# Designing a minibinder against a DUF1902 domain

An exposed phenylalanine stands out from the strands of this target, a DUF1902 domain-containing protein from unclassified Candidatus Omnitrophota. Around it lie other nonpolar side chains, an open strand edge and charged loops. The structures described here were computed, and every effect on binding was judged from a model's assessment of the interface, with nothing measured.

Target sequence, possibly one domain of the protein: MGDKGGFMKIGGKSVTIFKMKNRKGYAAICDDHLTEGITQNQAIDRMEKAVNRTMKKLLRQKKN

Starting 94-residue minibinder: DDEDEGDMPISSEDSVDVLINFAEFAKDEAKEVRKKAKKGSDEILELIDKLEKIASKLEKIAKRARKGEKYDKEELREYASALIIFPEVLAAQQ

The predicted pose of the binder on its target:
Amino acid sequence: MGDKGGFMKIGGKSVTIFKMKNRKGYAAICDDHLTEGITQNQAIDRMEKAVNRTMKKLLRQKKN
Amino acid sequence: DDEDEGDMPISSEDSVDVLINFAEFAKDEAKEVRKKAKKGSDEILELIDKLEKIASKLEKIAKRARKGEKYDKEELREYASALIIFPEVLAAQQ
């Protein structure tokens, strides 16, 4: 990934990562989730956790 | 607990500045794709135009929200979601 941003997939979902101009750090956006980090990897790691939480909630709802 | 790990919903008030940056990033990407598609197909150019329109709408809504003006949270989410899937739409046309 370049230092300006990039595109990737997490759990089959499209994720956009970009460097912010009016705030320090990077942001990641995917589905209904938005995360920030001082580094790209931090923003991505936080997004991966957010996506996993949503998947866990969906699995619990299906079992009920 | 694990919900405090730095994520937020797109429709939250805290997301507004980030969504403005997202719209600007999308417009910059559209400009780069347009440069590379010097004699590209009409379908690709039309998709680039749609991307720019969606990004502009998202930016306008987010700027109104930043000012404290009333805005439609679902409309904001719909435009942001359209931008999120854009790389897949563009790749499918190539």
């Amino acid at each position: 990934m370049g230092d300006k941003g990039g595109f990737m997939k997490i759990g089959g979902k499209s994720v956009t990562i970009f460097k912010m101009k009016n705030r320090k750090g990077y942001a990641a956006i995917c589905d209904d989730h938005l995360t920030e980090g001082i580094t790209q990897n931090q923003a991505i790691d936080r997004m991966e956790k957010a996506v996993n939480r949503t998947m866990k909630k969906l699995l619990r709802q299906k079992k009920n | 607990d694990d919900e405090d790990e730095g994520d937020m919903p797109i429709s939250s008030e805290d997301s507004v500045d980030v969504l403005i940056n997202f719209a600007e990033f999308a417009k910059d990407e559209a400009k780069e794709v347009r440069k590379k598609a010097k004699k590209g197909s009409d379908e690709i150019l039309e998709l680039i135009d749609k991307l720019e329109k969606i990004a502009s709408k998202l930016e306008k809504i987010a700027k109104r929200a930043r000012k404290g003006e009333k805005y439609d949270k679902e409309e904001l989410r719909e435009y942001a979601s359209a931008l999120i899937i854009f790389p897949e739409v563009l790749a499918a046309q190539q």

In the starting model, the binder's first helix crossed that phenylalanine, target F18, and its third helix lay against target F7 and I29. A short binder strand paired with the target backbone at L34. Each step changed the parent sequence, meaning the best design up to that point.

## Step 1: M8H, D17E, N21D

These changes came out level with the parent sequence in the prediction and were not kept. On the binder's strand, H8 preserved the backbone pairing with target L34 but lacked methionine's side-chain contact. In the first helix, E17 lost the salt bridge to target R23, while D21 left target F18 but still hydrogen-bonded to the K21–N22 loop.

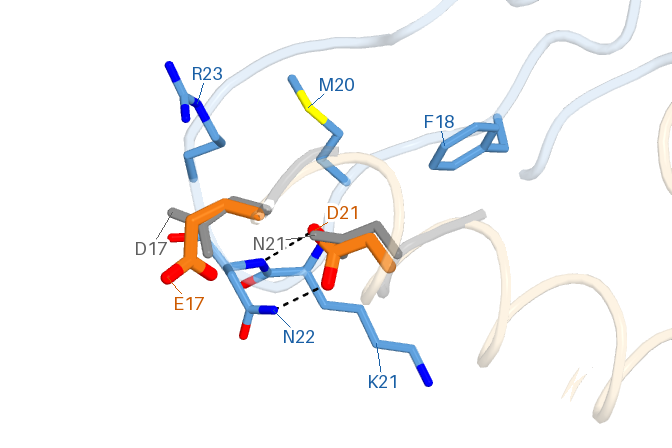
Binder changes N21D and D17E near target F18, M20, K21, N22 and R23, with old side chains gray, new ones orange and target residues blue. Each close-up shows one of several predicted models, with close polar atoms joined by dashes; the description keeps to bonds found in a majority of the models.

## Step 2: L19E, I84V

The pair came out behind in the prediction and was dropped. Binder L19, in the first helix, had rested against target L34, a greasy partner poorly suited to glutamate, and that contact disappeared. In the third helix, V84 kept target I29 but traded C30 and D31 for S14, V15 and T16. The binder's strand also lost its pairing with target L34, a plausible part of the cost.

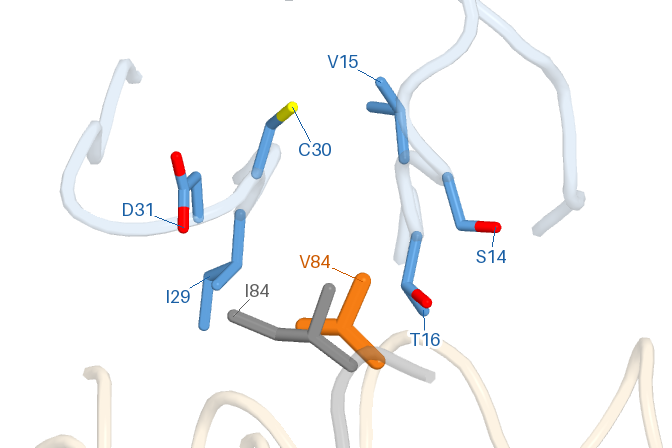
Binder I84V with target S14, V15, T16, I29, C30 and D31.

## Step 3: E3K, D7L, F22L

The prediction showed a tie, so the parent sequence stood. Binder K3 only grazed target R53, as glutamate had. On the strand, L7 added target H33 and T35 to the existing A50 contact. In the first helix, the smaller L22 kept target F18 but no longer reached T16 or I29. Gains around the strand may have offset that loss.

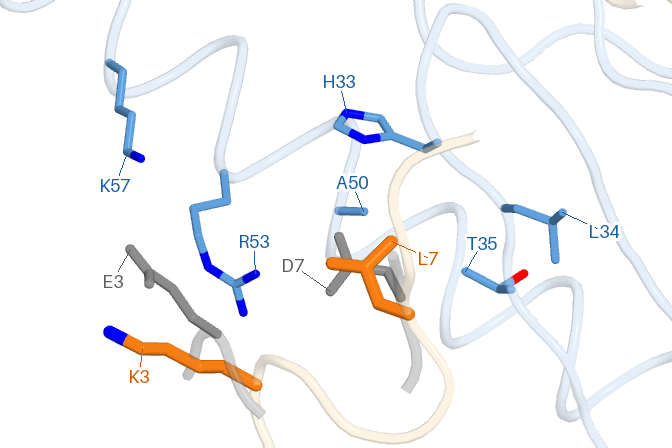
Binder D7L and E3K near target H33, L34, T35, A50, R53 and K57.

## Step 4: D7A, E24R, E88V

This variant fell behind in the prediction and was set aside. Binder E88, in the third helix, had formed a salt bridge with target K9 and a hydrogen bond with S14, and valine could supply neither. Binder A7 largely withdrew from target A50, while position 24 stayed peripheral. Either lost contact region could account for the result.

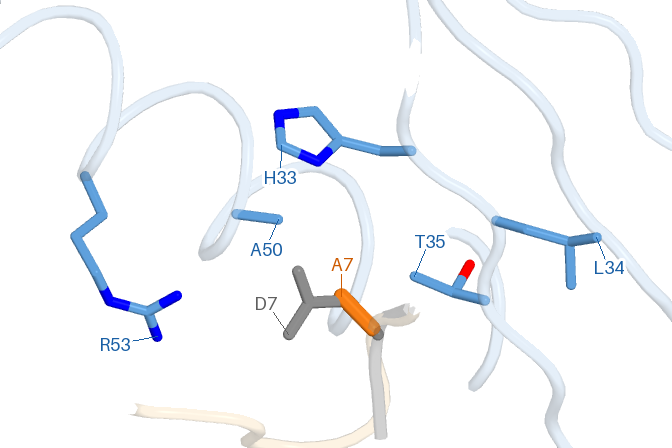
Binder D7A beside target H33, L34, T35, A50 and R53.

## Step 5: E3G, F25N, E29H

The trio came out ahead in the prediction and became the parent sequence. In the first helix, N25 kept target F18 but gave up phenylalanine's contacts with F7 and T16, and H29 left target F7. Binder G3, near the chain's start, had no lasting partner. Elsewhere, binder I10 gained a backbone hydrogen bond to target D32 and binder I84 reached target V15, although the salt bridge to target R23 went. Less bulk may have let the binder settle differently, but no change was isolated.

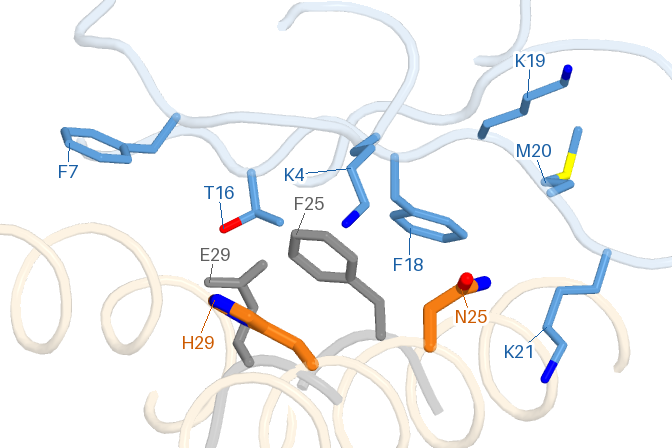
Binder F25N and E29H near target F7, T16, F18 and K21.

## Step 6: E24Q, N25F, I84P

In the prediction these changes came out behind, and none was retained. Binder I84 had covered target S14, V15, I29 and C30 and hydrogen-bonded to T16 through backbone; proline reached only S14. It also lacks a backbone NH and may have disturbed the third helix. Binder F25 recovered target F7 and T16 without rescuing the variant, and Q24 remained marginal.

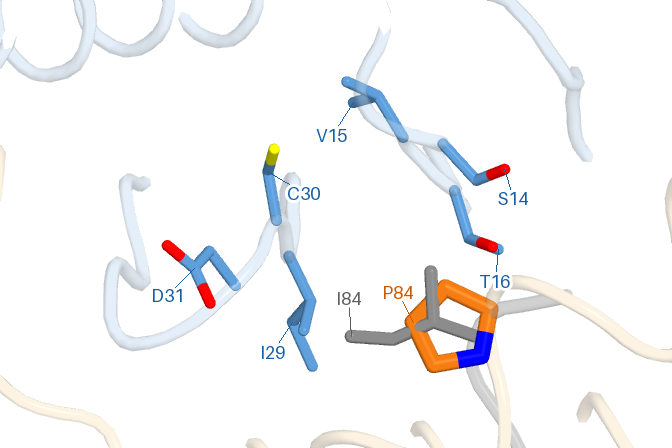
Binder I84P with target S14, V15, T16, I29, C30 and D31.

## Step 7: D1Q, F22D, N25G, L83E

The prediction put this variant far behind, and it was discarded. The binder adopted a different pose, with none of the changed residues in steady contact. Binder F22 had spanned target T16, F18 and I29, a largely nonpolar patch where aspartate would be costly to bury. Glycine at 25 also removed a contact with target F18 and may have loosened the helix. Binder positions 1 and 83 had only skimmed the target.

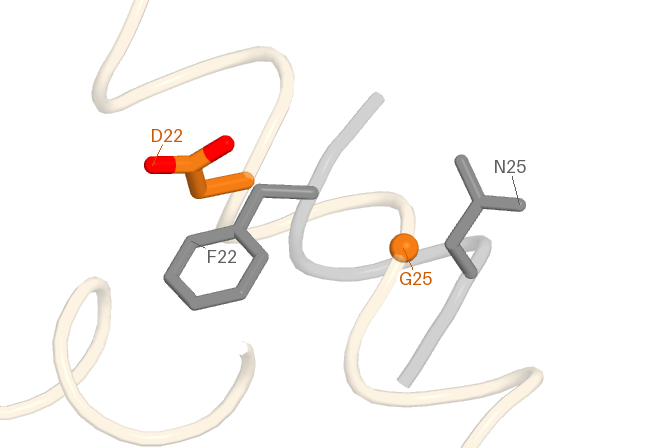
Binder F22D and N25G, with the old binder laid onto the new pose and no target residue near enough to draw.

## Step 8: D4Q, D28Y, R77H, E88V

This set came out behind in the prediction, leaving the parent sequence in place. Binder Y28 lost the salt bridge to target K21, H77 touched target D32 without arginine's ion pair, and V88 kept target F7 but lost K9 and S14. Binder position 4 was unengaged either way. Charge pairing around the nonpolar patch seemed to matter, though the losses could not be weighed separately.

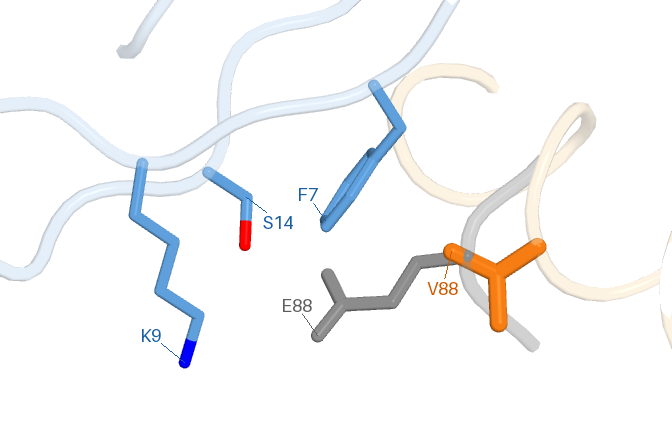
Binder E88V beside target F7, K9 and S14.

## Step 9: I10H, N25L, I84H

These changes landed far behind in the prediction and were abandoned. The model could not place the binder reliably, so new contacts could not be read. Binder I10, in the loop after the strand, and I84 had both leaned on target I29, and polar histidine rings may have suited those sites poorly. The effect of L25, at a position that had faced target F18, was unresolved.

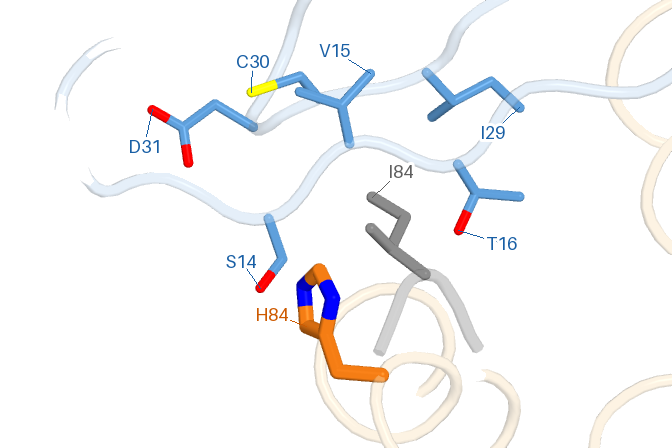
Binder I84H, laid onto the earlier design's pose, with target S14, V15, T16, I29, C30 and D31.

## Step 10: F22I, E24M

The pair came out far behind in the prediction and was not adopted. Again no dependable pose emerged. Binder E24 had merely brushed target K21, making the loss of F22 the likelier cause. Isoleucine is hydrophobic, but its shorter, branched shape may not bridge target T16, F18 and I29 as a flat ring does.

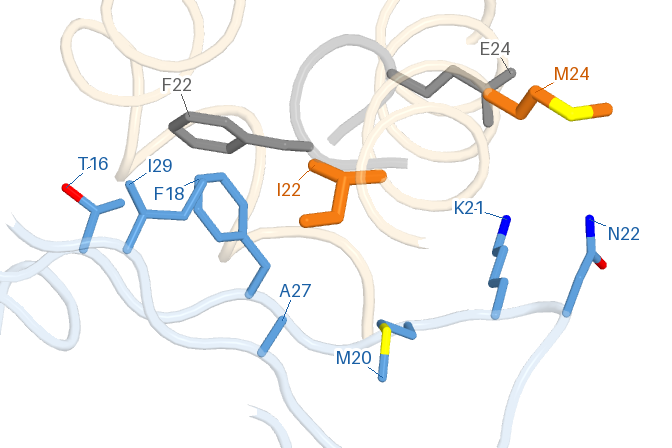
Binder F22I and E24M near target T16, F18, M20, K21 and I29.

## Step 11: M8H, N25F, P87N

The parent sequence stayed, as this variant came out behind in the prediction. Binder H8 kept its pairing with target L34 but lost E36, and N87 touched target F7 as proline had. Binder F25 spread across target G5, F7, T16 and F18. Meanwhile binder N21 slipped off target F18 and K21, and binder I10 lost a hydrogen bond to target D32. The larger ring may have displaced useful contacts.

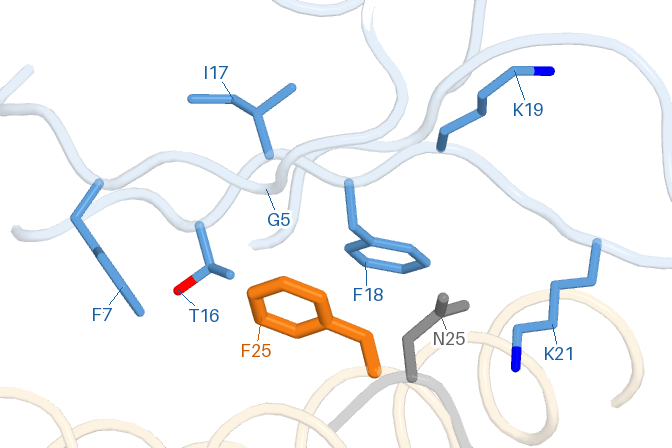
Binder N25F with target G5, F7, T16, F18 and K21.

## Step 12: F22L, D28E

Both changes were dropped after coming out behind in the prediction. Binder E28 preserved the salt bridge to target K21, whereas L22 held target F18 and I29 but missed T16. Binder L19 also lost target L34, and binder I84 lost target C30. Leucine appeared to be an incomplete substitute for the ring, perhaps compensated by the accompanying changes in step 3.

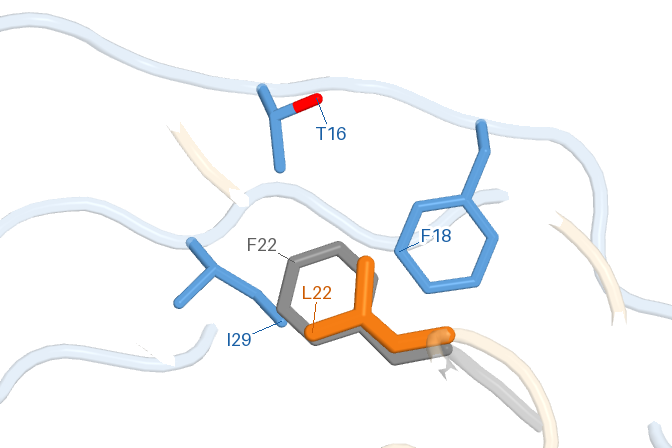
Binder F22L against target T16, F18 and I29.

## Step 13: D4P, I10L, D14E, S81A

This combination came out ahead in the prediction and was carried forward whole. Binder P4 made a new contact with target R53 and may have stiffened the terminal loop. Binder L10 kept its backbone bonds to target D32 while exchanging I29 for L34, another nonpolar partner. Binder E14 and A81 made no steady target contact, though both residue types favor helices. The credit could not be divided.

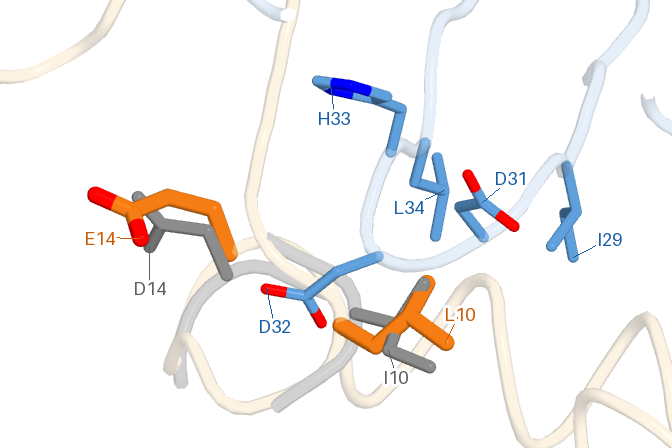
Binder I10L and D14E near target I29, D31, D32, H33 and L34.

## Step 14: M8H, D17E

The prediction placed this pair ahead, making it the new parent sequence. Binder H8 retained the backbone pairing with target L34 but shed methionine's side-chain contacts with L34 and E36. Binder E17, like the aspartate, scarcely reached target R23, and binder L10 lost part of its hydrogen bonding to target D32. The contacts did not explain the gain. The same changes had only tied in step 1, alongside N21D and in a different background.

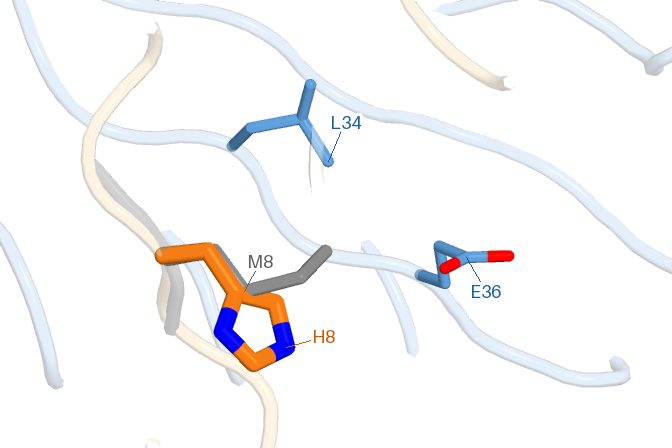
Binder M8H beside target L34 and E36.

## Step 15: N25F, E46R

These changes came out behind in the prediction and were not kept. Binder position 46, in the second helix, had no steady target contact before or after. Binder F25 added target F7 and T16, but binder I84 lost target V15 and its hydrogen bond to T16, and binder G3 lost its bond to target R53. As in steps 6 and 11, wider contact at position 25 came with losses elsewhere, suggesting that the ring altered how the binder sat.

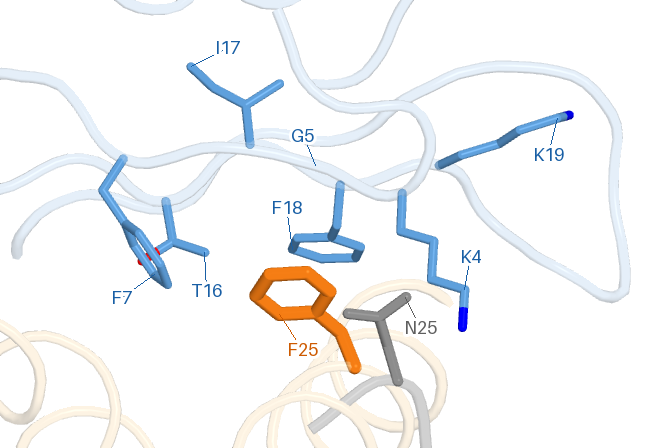
Binder N25F near target G5, F7, T16, I17 and F18.

## Step 16: H8N, S15A, F22A, P87L

Far behind in the prediction, this variant was discarded. Its placement on the target was too uncertain to interpret. Alanine at binder position 22 would leave target T16, F18 and I29 largely uncovered, a likely cause. Binder H8 had paired with target L34, S15 had grazed it and P87 had met target F7, so those changes may also have contributed.

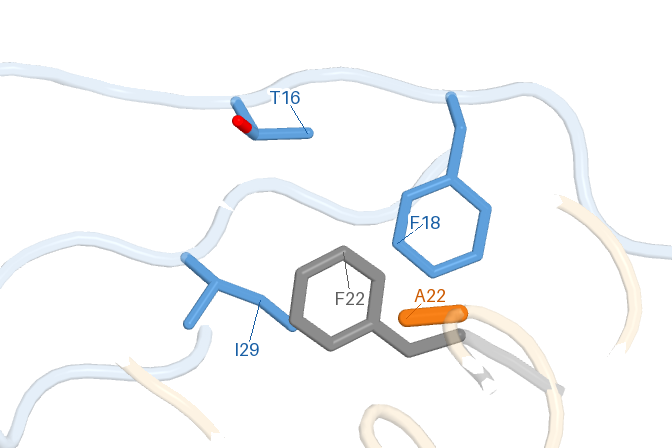
Binder F22A, laid onto the earlier design's pose, with target T16, F18 and I29.

## Step 17: P4Q, F22Y, N25Y, R77K

This set came out far behind in the prediction and was left aside. Binder Y22 and Y25 met the same target residues as their predecessors, and K77 kept the salt bridge to target D32, though with less packing. Binder Q4 mostly released target R53, and binder N21 left target F18. A buried hydroxyl at 22 or crowding at 25 may have been costly, but the contacts did not account for so large a fall.

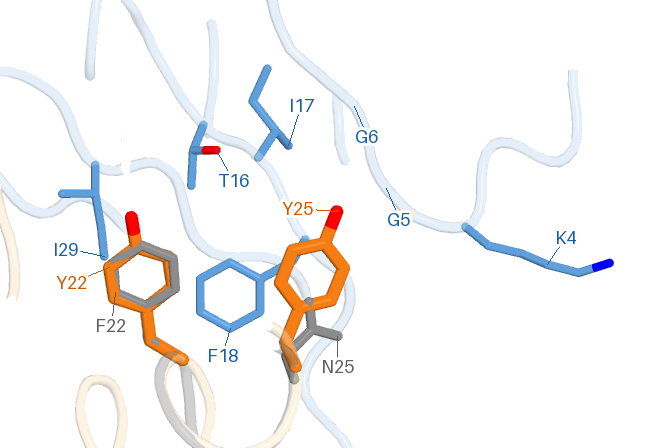
Binder F22Y and N25Y near target G5, T16, I17, F18 and I29.

## The final design

The best design came from step 14. It carried E3G, D4P, M8H, I10L, D14E, D17E, F25N, E29H and S81A, and came out far ahead of the start in the prediction, with a confidently modelled interface.

Final sequence: DDGPEGDHPLSSEESVEVLINFAENAKDHAKEVRKKAKKGSDEILELIDKLEKIASKLEKIAKRARKGEKYDKEELREYAAALIIFPEVLAAQQ

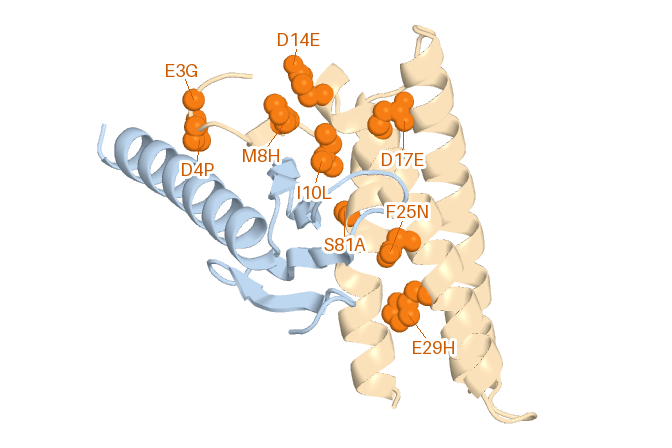
The final complex, with the target pale blue, the binder pale orange and side chains that differ from the start as orange spheres.

## What this target wants

The predictions favored phenylalanine at binder position 22, spanning target T16, F18 and I29. Leucine at best tied, and variants with aspartate, isoleucine, alanine or tyrosine fell far behind. Around it they favored nonpolar side chains: binder I84 along target S14, V15, I29 and C30, binder L10, V18 and L19 against target L34, and binder P4 against target R53. At binder position 25, beside target F18, the modest asparagine fared better than aromatic rings.

The favored designs also kept backbone hydrogen bonds from binder positions 8 and 10 to target L34 and D32, and from binder N21 to target K21. Complementary charges surrounded this core, with binder D28 meeting target K21, binder R77 meeting target D32 and binder E88 meeting target K9.

Because changes always came in groups, these preferences are inferences. The predictions argued against charge at binder positions 19 and 22, proline or histidine at 84, removing the surrounding salt bridges, and adding bulk at 25 merely to touch more of the target.